Side-chain swaps in a minibinder against MORN repeat containing 2

The site considered here, on the eutherian protein MORN repeat containing 2, is a stretch of β-strands and adjoining loops rich in aromatic and aliphatic side chains. Such a surface poses a double problem: a binder must cover the nonpolar groups closely, yet avoid burying the hydroxyls, histidines and backbone amides among them without hydrogen-bond partners.

The target sequence, possibly a single domain of the protein, is: LAAQGESQSQENLSSPSPSTSEVYKISFIFPNGDKYDGECTRTSSGVYERNGIGIHTTPNGIIYTGSWKDDKMNGFGKLEHFSGAVYEGQFKDNMFHGLGTYVFPTGAKYTGNFNENRVEGEGEYTDIQGLEWSGNFHFTAAPGLRLKLHL

The starting 68-residue minibinder is: MEFDIKKFFGYDSIEDLVEAVYEKAPKDVSPIALLIQIMIILYGNINPNPYFIYKKIKKFIEEILKKK

Modelled complex:
Amino acid sequence: LAAQGESQSQENLSSPSPSTSEVYKISFIFPNGDKYDGECTRTSSGVYERNGIGIHTTPNGIIYTGSWKDDKMNGFGKLEHFSGAVYEGQFKDNMFHGLGTYVFPTGAKYTGNFNENRVEGEGEYTDIQGLEWSGNFHFTAAPGLRLKLHL
Amino acid sequence: MEFDIKKFFGYDSIEDLVEAVYEKAPKDVSPIALLIQIMIILYGNINPNPYFIYKKIKKFIEEILKKK
């Protein structure tokens, strides 16, 4: 728990910038076998959190490389699944968010916007034959999805 | 234990599952968008639990097929 035994997180008398905690480079193995190698900070209560750039690996071969905020995938990153699925792009609070590219195990891919793991806005889908489809995605809908012409 | 689409849903592939759902789904559902969302559930979690993945996909499909 607390390393030094002082957890006076309530006294923010000089709170001009308590948020930029000291950054540590660590290598840590979680009880479930996950590994983290990267930057972390210590909260005001003494708890270490992944914050900054780091690589998180699961025993079954899932790899996240990228930015972390308060123990969550946040900012730019890459999530590789052992099936071959790969997301690369923006994350917010462990969710796909903003611009990203999601490559499926088959080699098909989607490039476009995400909001809380949902496709949202303009995007392009490339099928396994290499044909590109353009449309406006909204969760389970993609009205007017159309084959993109090469000009 | 890893997630196995055939064991949990009886389909040989994700695409087969998507096709089956699409055939019964409301007309505004895109099979491409549906595939993307299922793939996110399957592969978008850093610490997946196969039973939890099954339950999320099952609930997702049920909500799609209930829409009017």

All structures and binding outcomes described here are computed, and none has been measured. In the starting model, the binder's third helix lies across the site, with further contacts from the loops at either end, the fourth helix and the N-terminus. Each step makes one or more swaps in the parent sequence, meaning the best binder up to that point.

Step 1. Ser30Ala, in the loop before the third helix, and Leu35Phe, within that helix, are together predicted to impair binding severely. Ser30 makes a backbone-to-backbone hydrogen bond with target Thr140 and rests against target Ala141 and Ala142, whereas Ala30 holds no lasting contact. Leu35 only grazes target Tyr125, and Phe35 reaches target Phe104, but the binder shifts and its Ile46 leaves target Met73 and Leu79. Either swap could be responsible, and neither is kept.

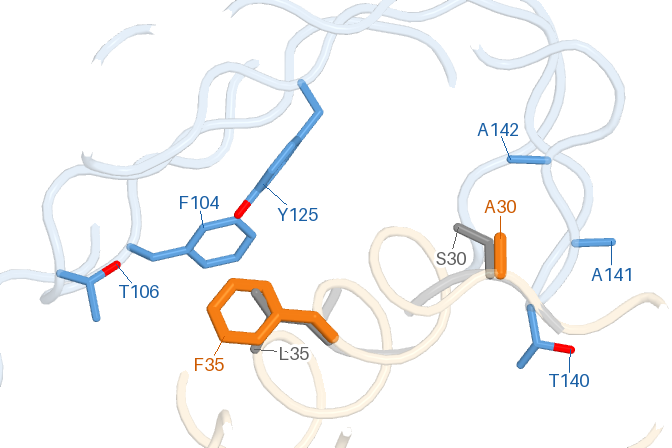
Ser30Ala and Leu35Phe, with old side chains in gray, new ones in orange, and target residues, including Phe104, Tyr125 and Thr140, in blue. Each close-up shows one of several predicted models, with close polar atoms joined by dashes; the description keeps to bonds found in a majority of the models.

Step 2. The third-helix pair Met39Val and Ile40Arg is predicted to be strongly deleterious. In the parent sequence, Met39 covers target Phe104 and has a backbone hydrogen bond to target Tyr102, while Ile40 sits among target Phe96, Tyr102, Phe114 and Asn117. The variant cannot be placed reliably on the target and is dropped. Burying a charge among aromatic rings is a plausible cause, although the valine may also contribute.

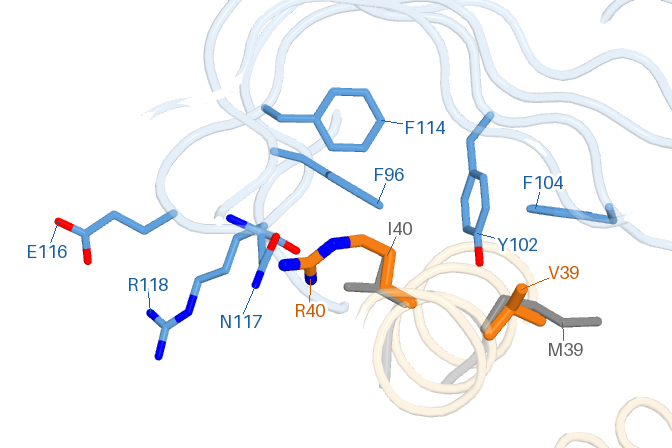
Met39Val and Ile40Arg, laid onto the parent's pose, near target Phe96, Tyr102, Phe104 and Phe114.

Step 3. Ile64Val, in the fourth helix, is predicted to be neutral. Isoleucine leans on target Thr140, which the shorter valine scarcely reaches. Binder Val29 also loses that threonine, while binder Leu34 picks it up, suggesting that several residues can share the work of covering it. The parent sequence retains Ile64.

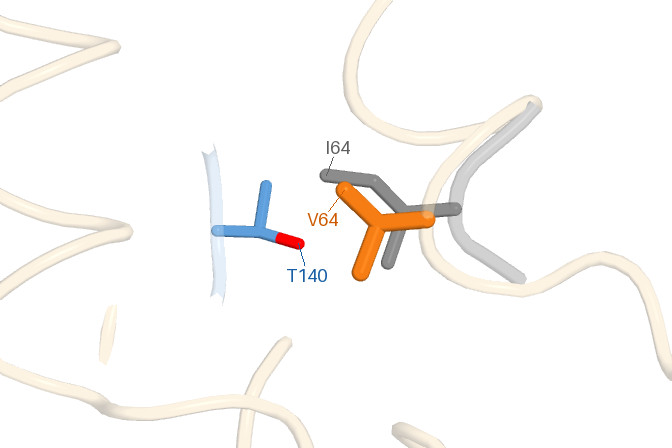
Ile64Val beside target Thr140.

Step 4. Met39Trp is expected neither to help nor to hurt binding. Tryptophan keeps methionine's contact with target Phe104, but the backbone hydrogen bond to target Tyr102 disappears. The larger ring apparently fits without offering a net advantage, and the swap is not carried forward.

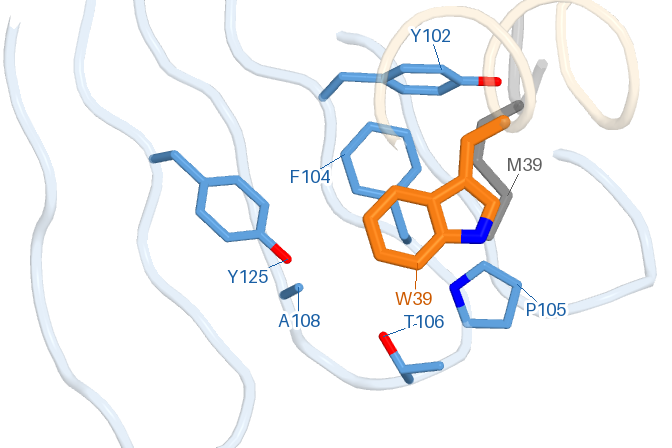
Met39Trp with target Tyr102, Phe104, Pro105 and their neighbours.

Step 5. Ile36Val with Gln37Phe, both in the third helix, is expected to hurt binding greatly. Ile36 lies against target Phe104 and Tyr110. Gln37 hydrogen-bonds to the backbone of target Asn117 and Val119 and touches target Phe139. No dependable complex emerges for the variant, which is discarded. Valine offers less nonpolar surface, and a phenyl ring cannot replace the amide's hydrogen bonds, but this step does not separate the two effects.

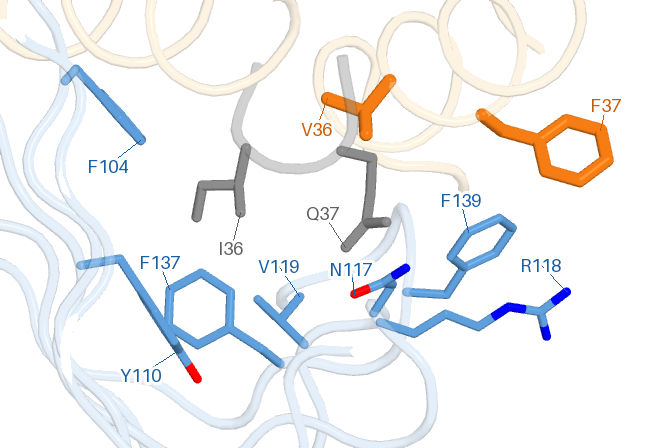
Ile36Val and Gln37Phe, superimposed on the parent's pose, with target Phe104, Tyr110, Asn117, Val119 and Phe139.

Step 6. Asn45Tyr, in the loop after the third helix, is predicted to impair binding sharply. Asparagine lightly brushes target Ile62 and Leu79, and tyrosine makes similarly faint contact with target Leu1 and His81. The binder moves, gaining contacts with target Phe104, Phe137 and Phe139 but losing the hold of its Ser30 on target Thr140 and Ala141. The original arrangement may be unable to accommodate a bulky ring here. Asn45 stays.

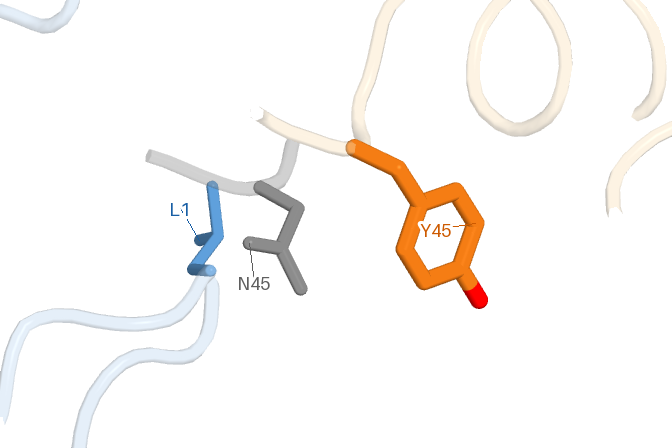
Asn45Tyr with target Leu1.

Step 7. Ile40Ala is predicted to be deleterious. Where isoleucine spans target Phe96, Tyr102, Phe114 and Asn117, alanine reaches only Phe96. New contacts, from binder Tyr43 to target Tyr102 and from binder Ile46 to target Trp68, do not appear to compensate. A methyl group probably leaves this aromatic hollow underfilled, and the parent sequence keeps Ile40.

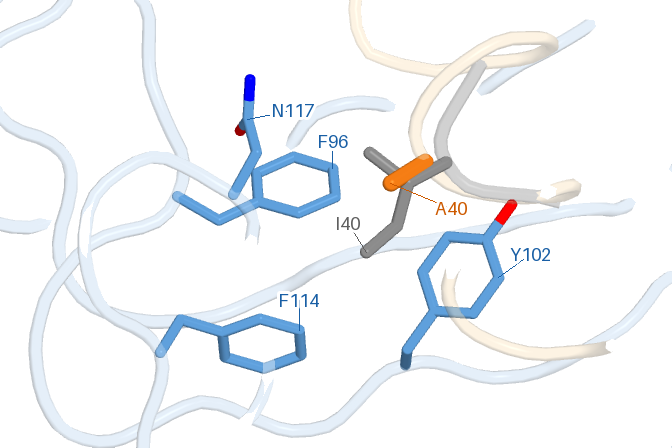
Ile40Ala among target Phe96, Tyr102, Phe114 and Asn117.

Step 8. Gln37Trp is predicted to be highly deleterious. Glutamine's hydrogen bonds to the backbone of target Asn117 and Val119 give way to a model with no trustworthy binding position. An amide can both donate and accept hydrogen bonds, whereas the much larger indole can only donate. Together with step 5, this suggests that the site suits a slim polar group better than an aromatic ring. Gln37 remains.

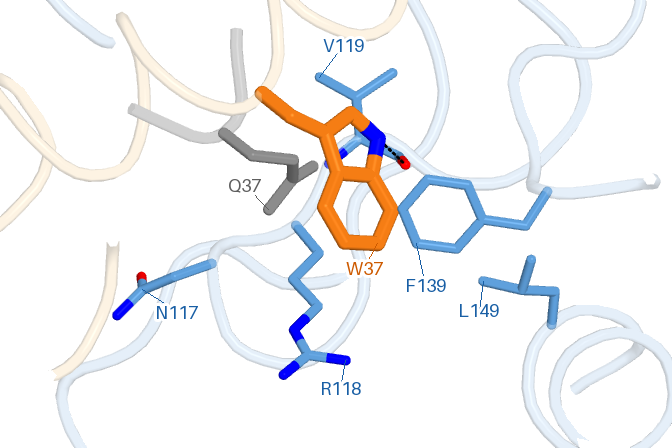
Gln37Trp near target Asn117, Arg118, Val119 and Phe139.

Step 9. Gly44Met, just past the third helix, is expected to hurt binding badly. Glycine makes glancing contact with target Leu79, Phe96 and Tyr102, and with methionine the binder's placement becomes uncertain. Although these neighbours are largely nonpolar, there may be no room for a long side chain, or the turn may need backbone angles that glycine adopts most easily. The swap is rejected.

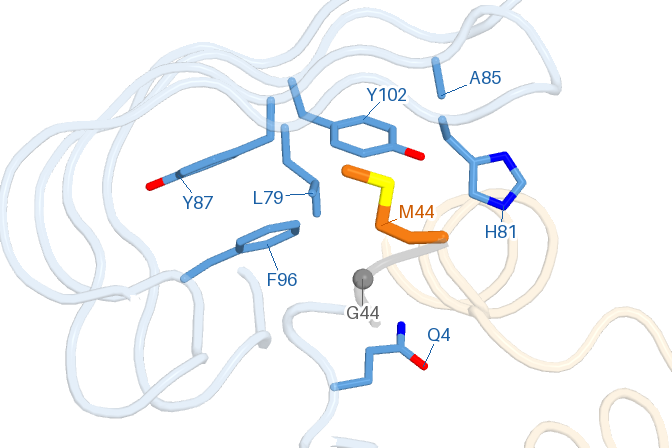
Gly44Met with target residues including Leu79, His81, Phe96 and Tyr102.

Step 10. Ile46Leu, further along the same loop, is predicted to improve binding. Isoleucine contacts target His56, Met73 and Leu79, while leucine in this model contacts His56 and Met73, so the contacts alone do not explain the gain. Moving the branch point away from the backbone may ease the loop's fit. Leu46 enters the parent sequence.

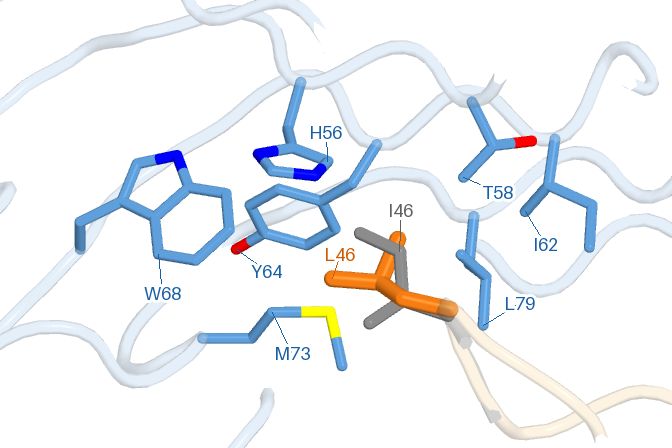
Ile46Leu with target His56, Met73, Leu79 and surrounding residues.

Step 11. Met39His in the third helix and Pro48Asn in the following loop are jointly predicted to be beneficial. Like Met39 in the current parent, His39 lies against target Tyr102, Phe104 and Pro105, but its side chain now supplies the hydrogen bond to Tyr102, previously a backbone interaction. Asn48 keeps proline's contact with target Ile62 and adds target Phe82, while binder Ile40 loses target Tyr102. Either swap, or both, may account for the gain, and both are carried forward.

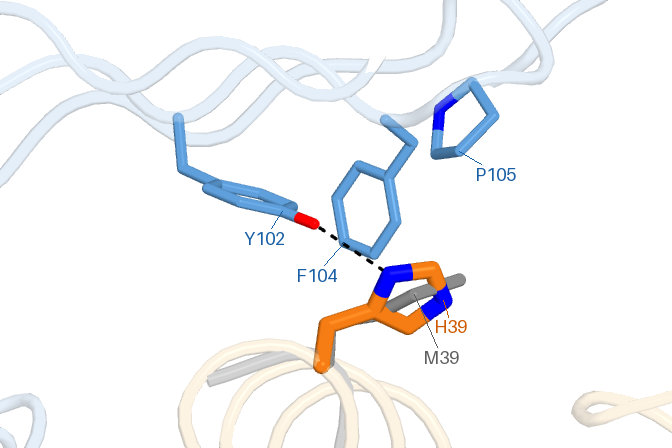
Met39His with target Tyr102, Phe104 and Pro105.

Step 12. Tyr11Lys, in a loop early in the binder, is predicted to leave binding essentially unchanged. Neither residue has a persistent contact with the target, which probably explains why trading an aromatic ring for a charge matters so little. Tyr11 is retained.

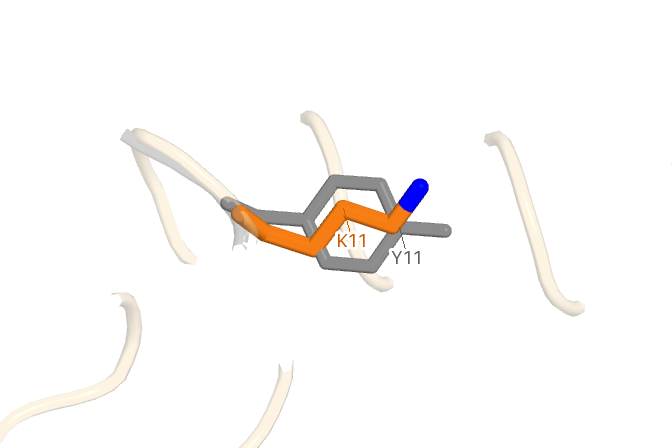
Tyr11Lys, with no target residue near enough to be drawn.

Step 13. Leu35Gly is predicted to be neutral. In the current parent, leucine rests on target Phe104, which glycine hardly touches. That contact seems dispensable, perhaps because binder Ile36 and His39 also cover the ring. Glycine generally destabilizes helices, but no net cost is apparent here. The parent sequence is unchanged.

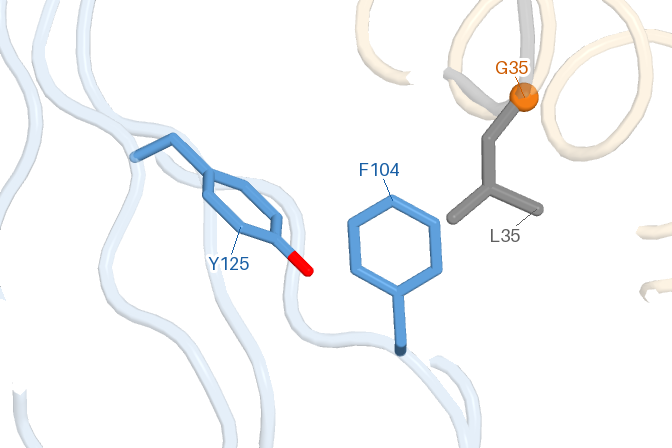
Leu35Gly beside target Phe104 and Tyr125.

Step 14. His39Trp is predicted to impair binding. Tryptophan touches target Phe104 and Ala108 but gives up histidine's hydrogen bond to target Tyr102 and its packing against that residue and Pro105. Elsewhere, contacts are traded: binder Ile36 gains target Tyr125, for example, while binder Glu2 loses target Phe82. Since tryptophan matches methionine in step 4 yet falls short of histidine, the imidazole's hydrogen bond plausibly adds something that both lack. His39 is kept.

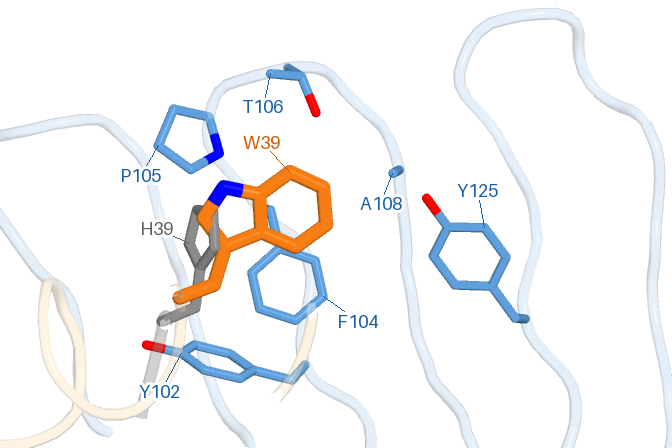
His39Trp near target Tyr102, Phe104, Pro105 and Ala108.

Step 15. Leu46Met is expected to make little difference to binding. Leucine, which in the current parent contacts target His56, Met73 and Leu79, gives way to a longer chain that also reaches target Tyr64 and Trp68. Meanwhile, binder Asn48 loses target Ile62. That loss, or the cost of ordering a flexible side chain, may offset the wider reach. Leu46 stays.

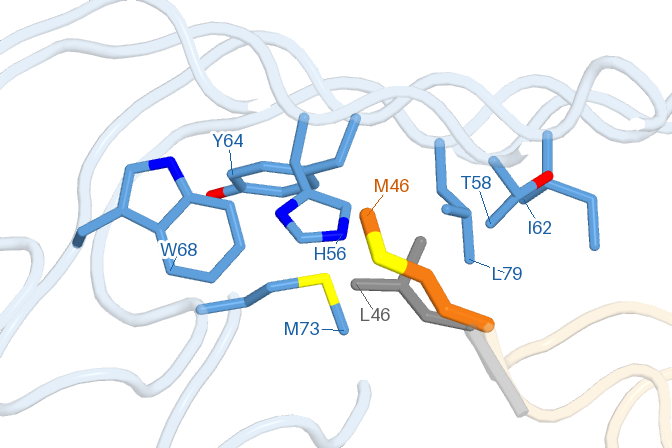
Leu46Met among target His56, Tyr64, Trp68, Met73 and Leu79.

Step 16. Tyr43Asp, at the end of the third helix, is expected to hurt binding. Tyrosine spreads over target His81, Ser83, Ala85 and Pro105. Aspartate keeps His81 and Ala85 and forms a hydrogen bond to target Tyr102, but leaves Ser83 and Pro105. The new bond probably cannot repay the lost ring surface and the partial removal of water from a carboxylate. The swap is not adopted.

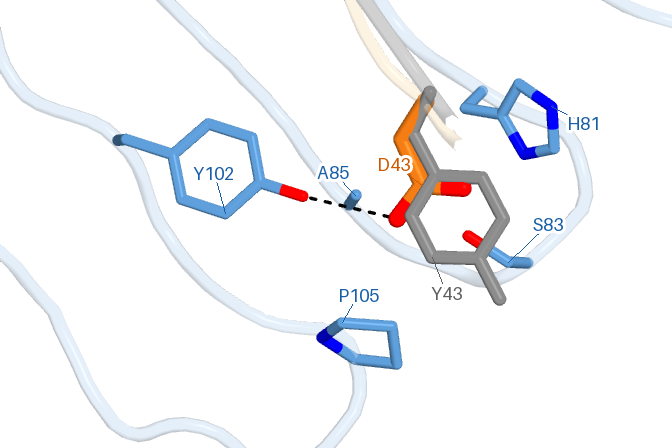
Tyr43Asp with target His81, Ser83, Ala85, Tyr102 and Pro105.

Step 17. His39Leu is predicted to impair binding severely. Leucine retains only target Phe104, losing target Pro105 and the hydrogen bond to target Tyr102. The binder repositions, picking up contacts with target Tyr125 and Phe139 while the backbone bond between its Ser30 and target Thr140 breaks. Tryptophan also lacks the Tyr102 bond and is penalized less, so leucine's branched shape may be an additional liability. The parent sequence stands.

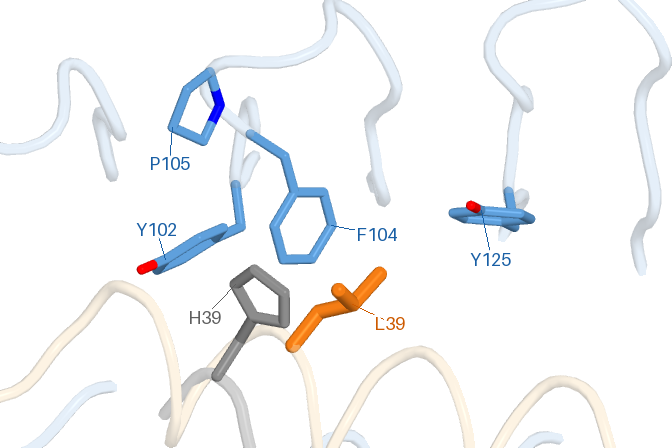
His39Leu beside target Tyr102, Phe104, Pro105 and Tyr125.

The best design overall carries Met39His, Ile46Leu and Pro48Asn. It is predicted to bind far better than the starting minibinder, and its interface is modelled with confidence.

Its sequence is: MEFDIKKFFGYDSIEDLVEAVYEKAPKDVSPIALLIQIHIILYGNLNNNPYFIYKKIKKFIEEILKKK

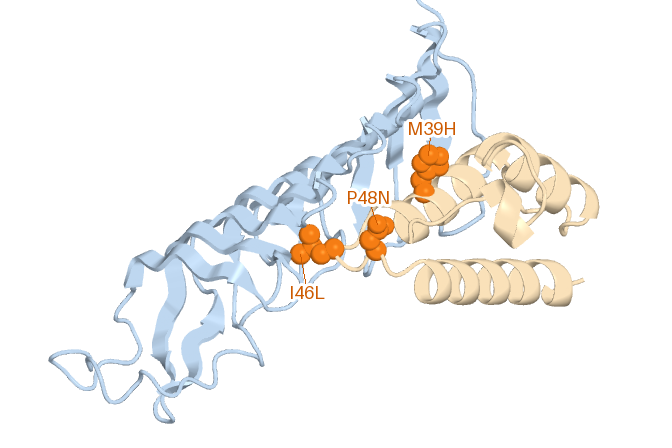
The whole final complex, with the target in pale blue, the binder in pale orange, and side chains that differ from the start as orange spheres.

For this target, the predictions favor an interface carried by the binder's third helix, combining nonpolar packing with well-placed polar groups. Position 40 calls for a substantial hydrophobic side chain, such as isoleucine, against target Phe96 and Phe114, and position 43 for a broad ring, such as tyrosine, over target His81 and Pro105. Glutamine is favored at 37, where it bonds to the backbone of target Asn117 and Val119, and histidine at 39, where it bonds to target Tyr102 while covering Phe104. Binder Ile36 packs on target Phe104 and Tyr110, and binder Ser30 pairs with the backbone of target Thr140, though neither is varied alone.

In the loop after the helix, the models prefer glycine at 44, asparagine at 45, and leucine or methionine at 46, facing target His56 and Met73. Asparagine fits at 48, although its separate contribution is unknown. Binder positions 11, 35 and 64 tolerate the single swaps tried. The predictions argue against aromatic bulk at 37 or 45, a long side chain at 44, leucine or tryptophan in place of His39, alanine and probably a charge at 40, and aspartate at 43.